# Designing a minibinder against an RWD domain-containing protein

The target is an RWD domain-containing protein from Spirochaetales.

Target sequence: MKVVELQNIMREEGHIFYLRKYTCDAVLELPTSECTVKISFSIETSPFGQKKIEVIFPQQINYPLLPVKKALIEFILKEEEEGRLPC

Starting binder: SQEEIERLKRYRREDIAQLKRIQRMKQQAIDMLAAGEDDPAFLRQAIRNAIRMIRSNKREIARVSRLIAEAEANN

Co-folded model of the target and the binder:
């Protein structure tokens, strides 16, 4: 299972500068097929400079969620570090 | 609408919980600085960060409180 890309990334409205919330379409490569799932995620920066990413699946997917969440968190962190998420 | 009021109240509760979390982290950084548990420049920066974050949370809670009051007045 692999995260291919995030499409249609939209930042949700909010006025707390250290917490950014997004919605997007996550393209996943599963062992038998490619699927696209809607997700929400947030990026929170702590006072100590640590980033915490939380991923929410509003709809059930036909695959174990824990590996998907872990892969998405890693992918989102990379996108954030490389400046590819909308501000 | 009553649904909108309840959504705003839920959002505000989340903001208040977030504020309390940042306040605890600020206190943690203060306690660590007093105990010499890490680089003091790093801890002082964490305290400054927490102060800015708390201010931002309080502004948002106030903003959402006004939206709730307006929605209740129109309901």
């Amino acid at each position: 299972m692999k995260v291919v890309e995030l499409q249609n990334i939209m930042r949700e409205e909010g006025h707390i500068f250290y917490l950014r919330k997004y919605t997007c379409d996550a393209v996943l490569e599963l062992p038998t097929s490619e699927c696209t799932v809607k997700i929400s995620f947030s990026i929170e920066t702590s006072p100590f400079g640590q980033k915490k990413i939380e991923v929410i699946f509003p709809q059930q997917i036909n695959y174990p969620l824990l590996p998907v969440k872990k892969a998405l968190i890693e992918f989102i962190l990379k996108e954030e570090e490389e400046g590819r998420l909308p501000c | 609408s009553q649904e909108e009021i309840e959504r705003l109240k839920r959002y505000r509760r989340e903001d208040i919980a977030q504020l309390k979390r940042i306040q605890r982290m600020k206190q943690q950084a203060i306690d660590m600085l007093a105990a010499g548990e890490d680089d003091p420049a790093f801890l002082r920066q964490a305290i400054r960060n927490a102060i800015r974050m708390i201010r931002s949370n309080k502004r948002e809670i106030a903003r959402v409180s006004r939206l709730i009051a307006e929605a209740e007045a129109n309901n």

All structures and binding effects here were computed, and none has been tested experimentally.

## The target's Pro47–Phe48 loop

The first design combined Ile22Gly, Leu43Gly, Ala46Val and Arg52Pro. Ile22 had rested on target Tyr18 and Pro47, Ala46 and marginally Leu43 on Phe48, and Arg52 on Phe17. The short version: likely much worse binding. Neither glycine held a contact, and glycine and proline may also have destabilized the helices.

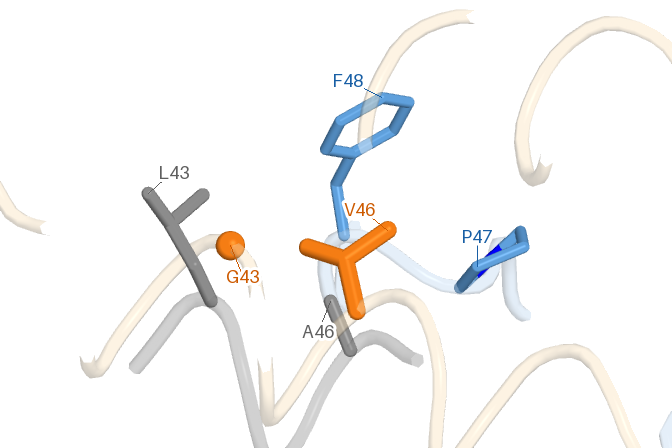
Ala46Val and Leu43Gly by target Pro47 and Phe48, with old side chains gray, new ones orange and target residues blue. Throughout, dashed lines are the polar contacts of just the one model drawn; the discussion ignores those that don't recur across predictions.

Ala29Gly and Leu43Gln altered a residue lying against target Phe48 and another grazing it. Predicted engagement of the target waned. Gln43 still grazed the ring, but Gly29 lost touch, suggesting that even a methyl group was useful there.

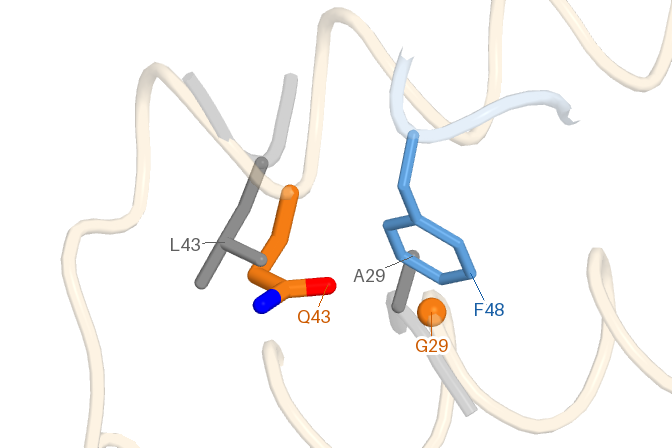
Ala29Gly and Leu43Gln beside target Phe48.

## The target's His15–Tyr18 loop and its neighbors

Phe42Leu and Arg63Ile replaced a ring against target Phe48 and a hydrogen-bond partner of target His15. The binder's modeled hold was weaker. Neither replacement kept a steady contact, probably for lack of reach.

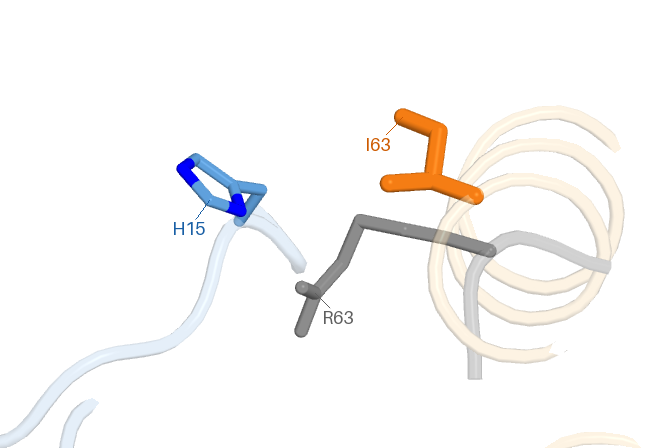
Arg63Ile near target His15.

Next came Gln18Asn, Ile22Trp and Asn57Val. All three original residues had touched target Tyr18, Gln18 and Asn57 through hydrogen bonds; Gln18 also bonded to Glu44. Binding was predicted to be worse. Asn18 merely brushed target Leu19, Trp22 lay on Glu44 and Pro47, and Val57 turned to Ile16. Abandoning Tyr18 plausibly explained the decline.

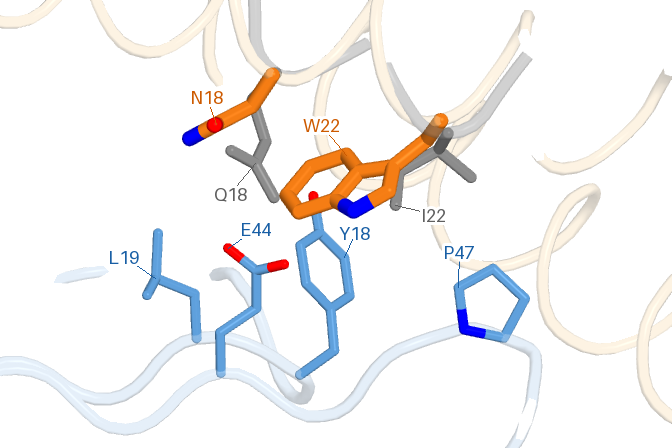
Ile22Trp and Gln18Asn with target Tyr18, Leu19, Glu44 and Pro47.

Tyr11Leu and Ser56Asn changed a residue without steady contacts and one hydrogen-bonded to the backbone of target His15 and Phe17. Predicted engagement intensified, and this design became the parent. Asn56 kept those bonds and added packing on target Ile16, while Leu11 made no steady contact. The larger polar side chain may have fitted the loop more closely.

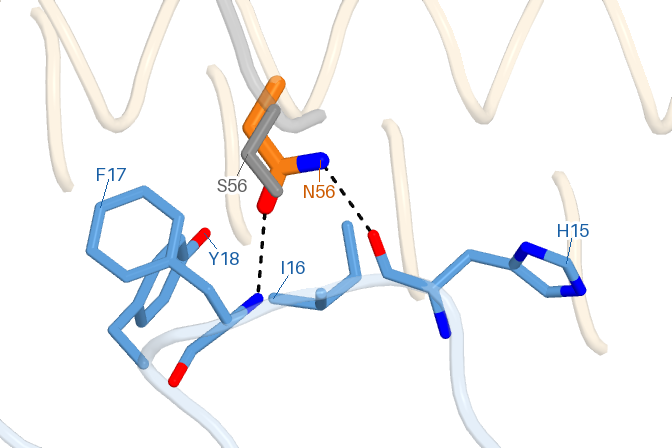
Ser56Asn along target His15, Ile16, Phe17 and Tyr18.

## The surface from Tyr18 to Phe48

Gln18His, Ile22Val, Met25Phe and Asn49Gln came together. In the parent, Gln18 only skimmed the target, Ile22 touched its Tyr18 and Pro47, Met25 covered Ser46 through Phe48, and Asn49 bonded to the Pro47 backbone. The modeled hold was stronger, and all four changes were carried forward. His18 lay against target Leu19 and hydrogen-bonded to Glu44, while Val22 kept Tyr18 and Gln49 kept Pro47, without the bond. Phe25 covered the same loop as methionine, perhaps better, since aromatic rings stack well on proline.

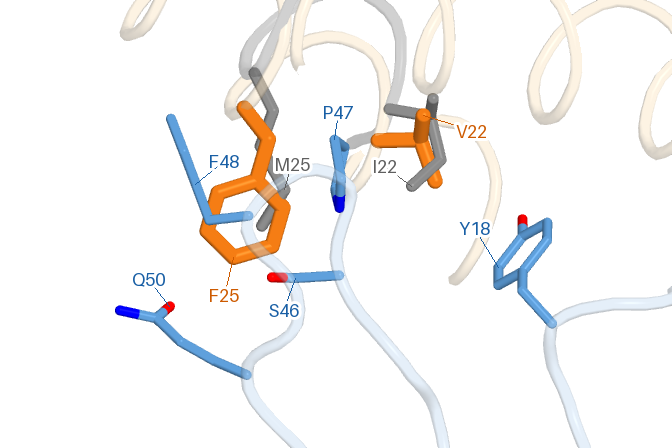
Met25Phe and Ile22Val with target Tyr18, Ser46, Pro47 and Phe48.

The next design carried Glu14Gln, Asp15Met, Phe25Ile and Phe42Trp. Glu14 had formed a salt bridge with target Lys21, Asp15 touched Ile16, and both phenylalanines met Phe48. In short, much worse binding was likely. Met15 and Trp42 kept their partners, but the salt bridge became a hydrogen bond and Ile25 missed target Ser46; either could have contributed.

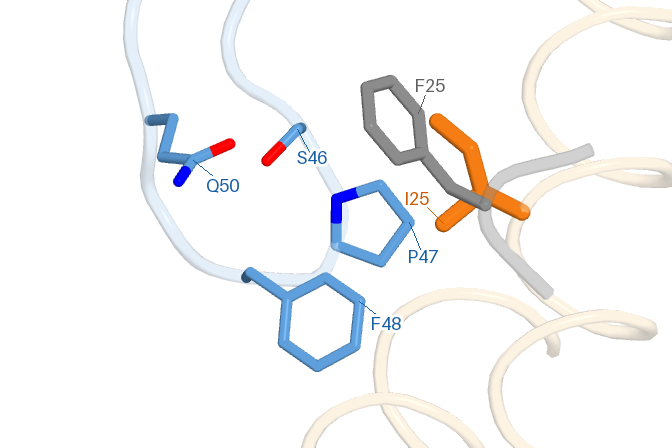
Phe25Ile against target Ser46, Pro47 and Phe48.

Gln28Arg, Ala29Gln, Phe42Tyr and Arg52Asn altered three residues around target Phe48 and one on Phe17. Predicted engagement fell sharply. No reliable binding arrangement emerged, so crowding around Phe48 was only a guess at the cause.

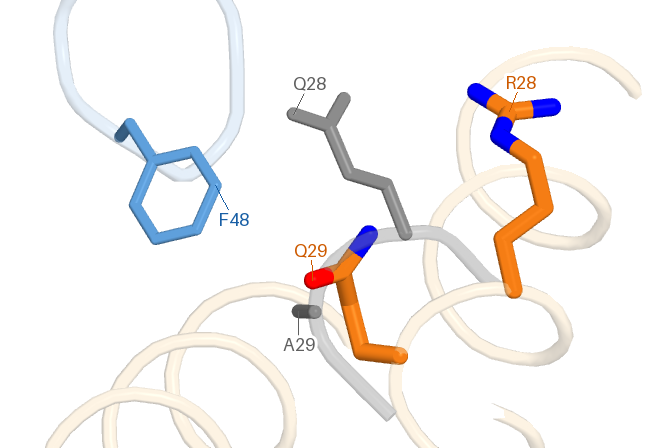
Ala29Gln and Gln28Arg beside target Phe48.

Phe42Tyr, Met53Ser and Arg63Glu involved the partners of target Phe48 and His15, plus Met53, which spanned target Phe17, Tyr18, Ser46 and Pro47. The computed hold was far weaker. The binder could not be placed with confidence, but a small serine would be expected to leave a gap between the two loops.

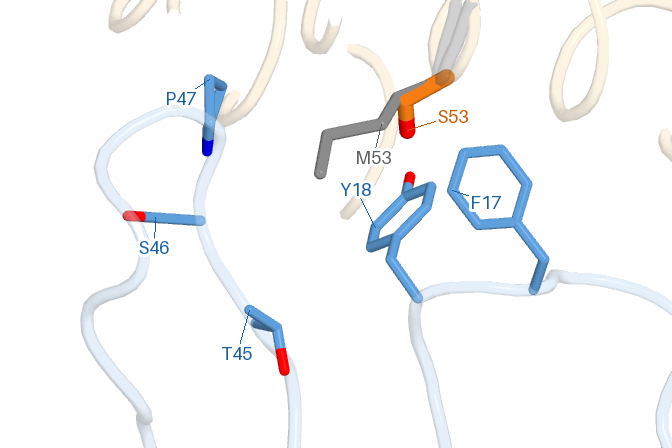
Met53Ser, laid onto the parent's pose, with target Phe17, Tyr18, Ser46 and Pro47.

## The charged strands and the adjoining loop

Ala17Arg, Asp38Gly and Ala46Val changed two residues without steady contacts and one resting on target Pro47 and Phe48. The short version: likely better binding, making this the new parent. Arg17 formed a salt bridge with target Glu54, Val46 kept alanine's partners, and Gly38 stayed uninvolved in a binder loop. The charge pair offered a plausible explanation. Val46 had also appeared in the first design, a reminder that grouped changes cannot be judged individually.

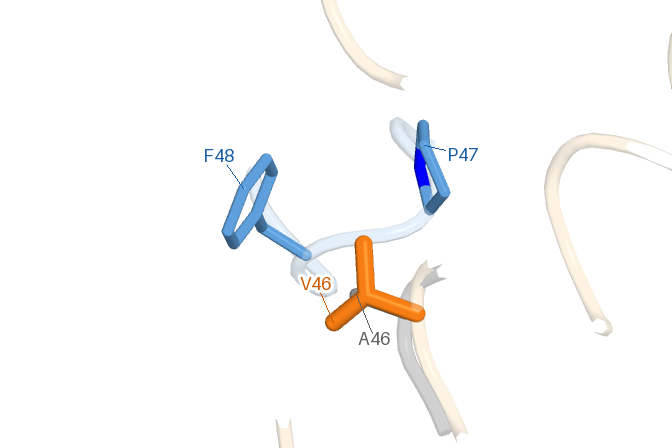
Ala46Val against target Pro47 and Phe48.

Leu11Trp, Arg21Glu and Phe25Ala followed. Leu11 had grazed target Lys21, Arg21 formed a salt bridge with Glu44 near Lys52, and Phe25 covered Ser46 through Phe48. Modeled engagement dropped steeply. Trp11 gained contacts around target Lys21, but Glu21 had none and Ala25 lost Ser46. Placing an acid opposite target Glu44 was probably unfavorable.

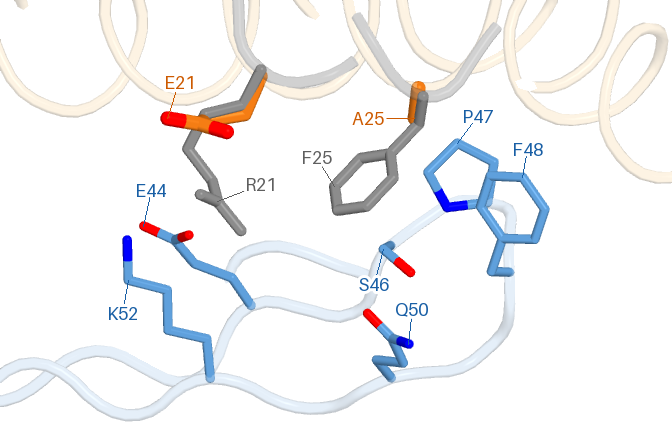
Phe25Ala and Arg21Glu with target Glu44, Ser46, Pro47, Phe48 and Lys52.

Gln28Asn and Phe42Leu shrank two residues flanking target Phe48. The predicted hold was weaker. Leu42 touched the ring this time, but Asn28 fell short, suggesting less complete cover.

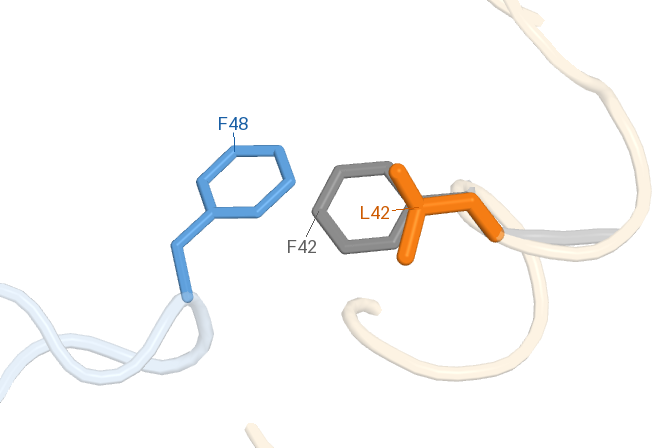
Phe42Leu beside target Phe48, with the parent laid onto the new pose.

Arg21Glu, Phe25Val and Leu43Ile revisited the partners of target Glu44 and the Ser46–Phe48 loop. Worse binding was the prediction. Glu21 again found no partner and Val25 missed target Ser46, echoing the earlier losses, while Ile43, like leucine, only skimmed Phe48.

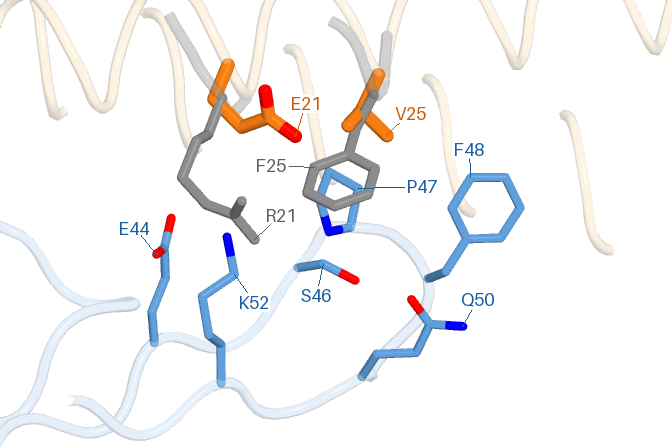
Phe25Val and Arg21Glu with target Glu44, Ser46, Pro47, Phe48 and Lys52.

## Across both target loops

Phe25Met, Val46Ile, Ala50Ser and Glu60Asp altered three residues on target Pro47 and one on His15 and Ile16. Predicted engagement waned greatly. Met25 and Ile46 kept their partners, but Ser50 hardly reached Pro47 and Asp60 lost His15. Polarity beside the proline and a shortened acid may both have been costly.

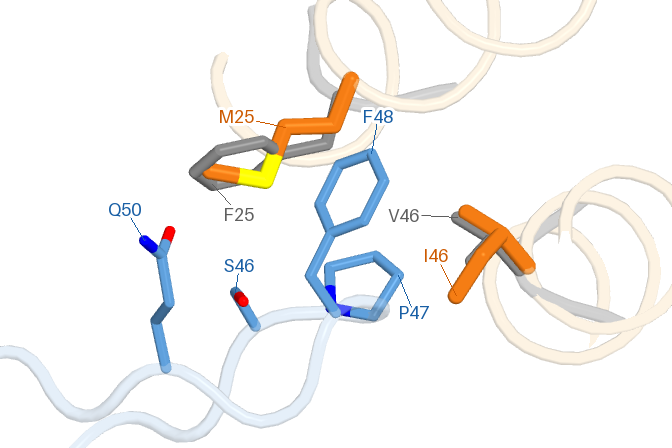
Phe25Met and Val46Ile with target Ser46, Pro47 and Phe48.

Another design combined Arg21Glu, Gln28Asn, Ala29Pro and Asn56Met. The old residues had bridged to target Glu44, touched Phe48, grazed Phe48 and bonded to the His15 and Phe17 backbone, respectively. The modeled hold was much weaker. No dependable complex was obtained, though proline would be expected to disturb the helix, and methionine could not replace asparagine's hydrogen bonds.

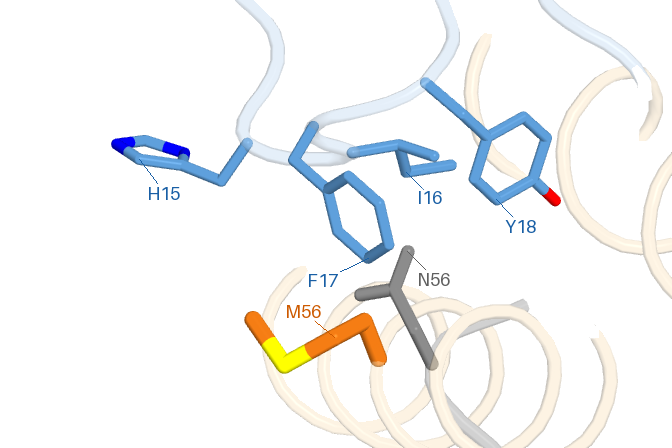
Asn56Met along target His15, Ile16, Phe17 and Tyr18.

Arg21Lys, Phe42Tyr and Arg63Asp changed the partners of target Glu44, Phe48 and His15. In brief, binding was likely worse. Lys21 kept the salt bridge but lost arginine's packing, and Asp63 lost His15. These losses apparently outweighed a new hydrogen bond from Tyr42 to the target's Phe48 backbone.

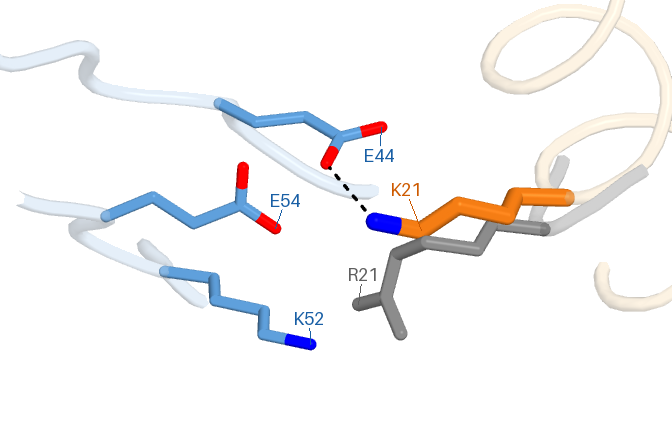
Arg21Lys among target Glu44, Lys52 and Glu54.

Phe25Tyr, Asn56Asp and Glu60Asp altered the ring on target Ser46 through Phe48 and two residues along His15 through Phe17. Computed engagement declined greatly. Tyr25 kept its contacts, but Asp56 lost the backbone bonds and Asp60 lost His15. Unlike asparagine, charged aspartate cannot donate a hydrogen bond, which may have mattered.

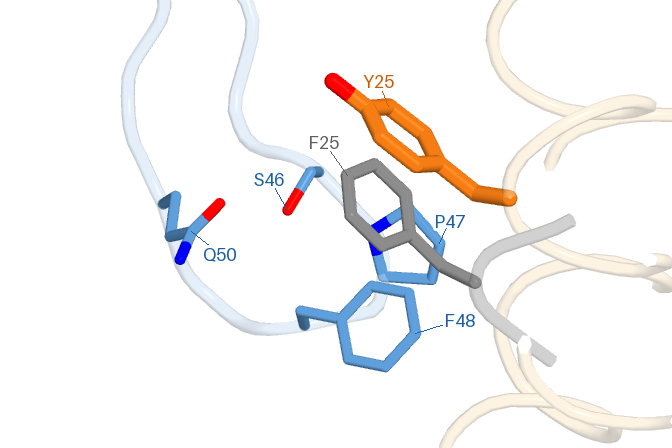
Phe25Tyr against target Ser46, Pro47 and Phe48.

Phe25Met, Val46Pro, Asn56Ala and Asn57Ile replaced two residues on target Pro47 and Phe48 and two hydrogen-bonded to the His15–Tyr18 loop. The predicted hold was far weaker. Met25 lost target Phe48, while Ala56 and Ile57 touched Phe17 and Tyr18 without hydrogen bonds. Pro46 kept its contacts but may have strained the helix.

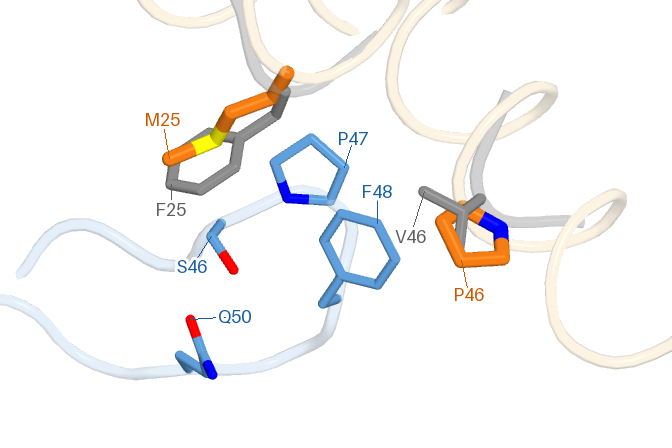
Phe25Met and Val46Pro with target Ser46, Pro47 and Phe48.

## What this target wants from a binder

The best design carried Tyr11Leu, Ala17Arg, Gln18His, Ile22Val, Met25Phe, Asp38Gly, Ala46Val, Asn49Gln and Ser56Asn. Its interface was confidently modeled, and its predicted binding was far better than the starting binder's.

Final binder: SQEEIERLKRLRREDIRHLKRVQRFKQQAIDMLAAGEGDPAFLRQVIRQAIRMIRNNKREIARVSRLIAEAEANN

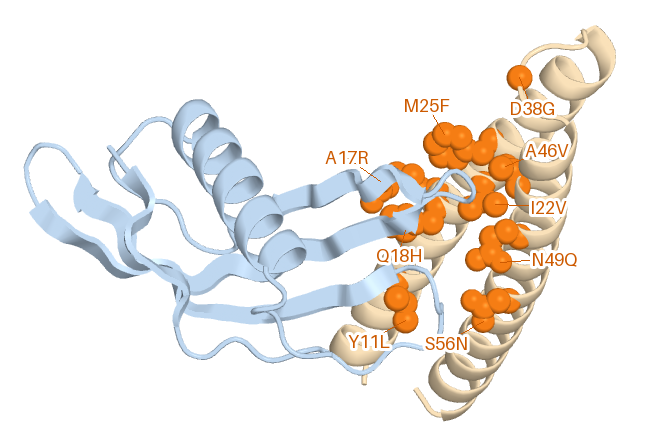
The final complex, with the target pale blue, the binder pale orange and side chains changed from the start as orange spheres.

Because changes came in groups, these preferences are inferences. Around target Pro47 and Phe48, the predictions favored largely nonpolar cover: binder Phe25 and Phe42, compact Val46 and Ala50, and the reach of Gln28. Binder Met53 spanned both loops, with Val22 against target Tyr18.

Along target His15 through Tyr18, they favored polar side chains: binder Asn56 and Asn57 for hydrogen bonds, and long Glu60 and Arg63 to reach His15. On the strands, they favored complementary partners, with binder Glu14 facing target Lys21, Arg17 facing Glu54, and His18 and Arg21 facing Glu44.

The predictions disfavored designs with an acid at binder position 21, shorter side chains at 28, 53, 60 or 63, replacements for Phe25 or Phe42, lost hydrogen bonds at 56 or 57, or glycine or proline introduced into the helices.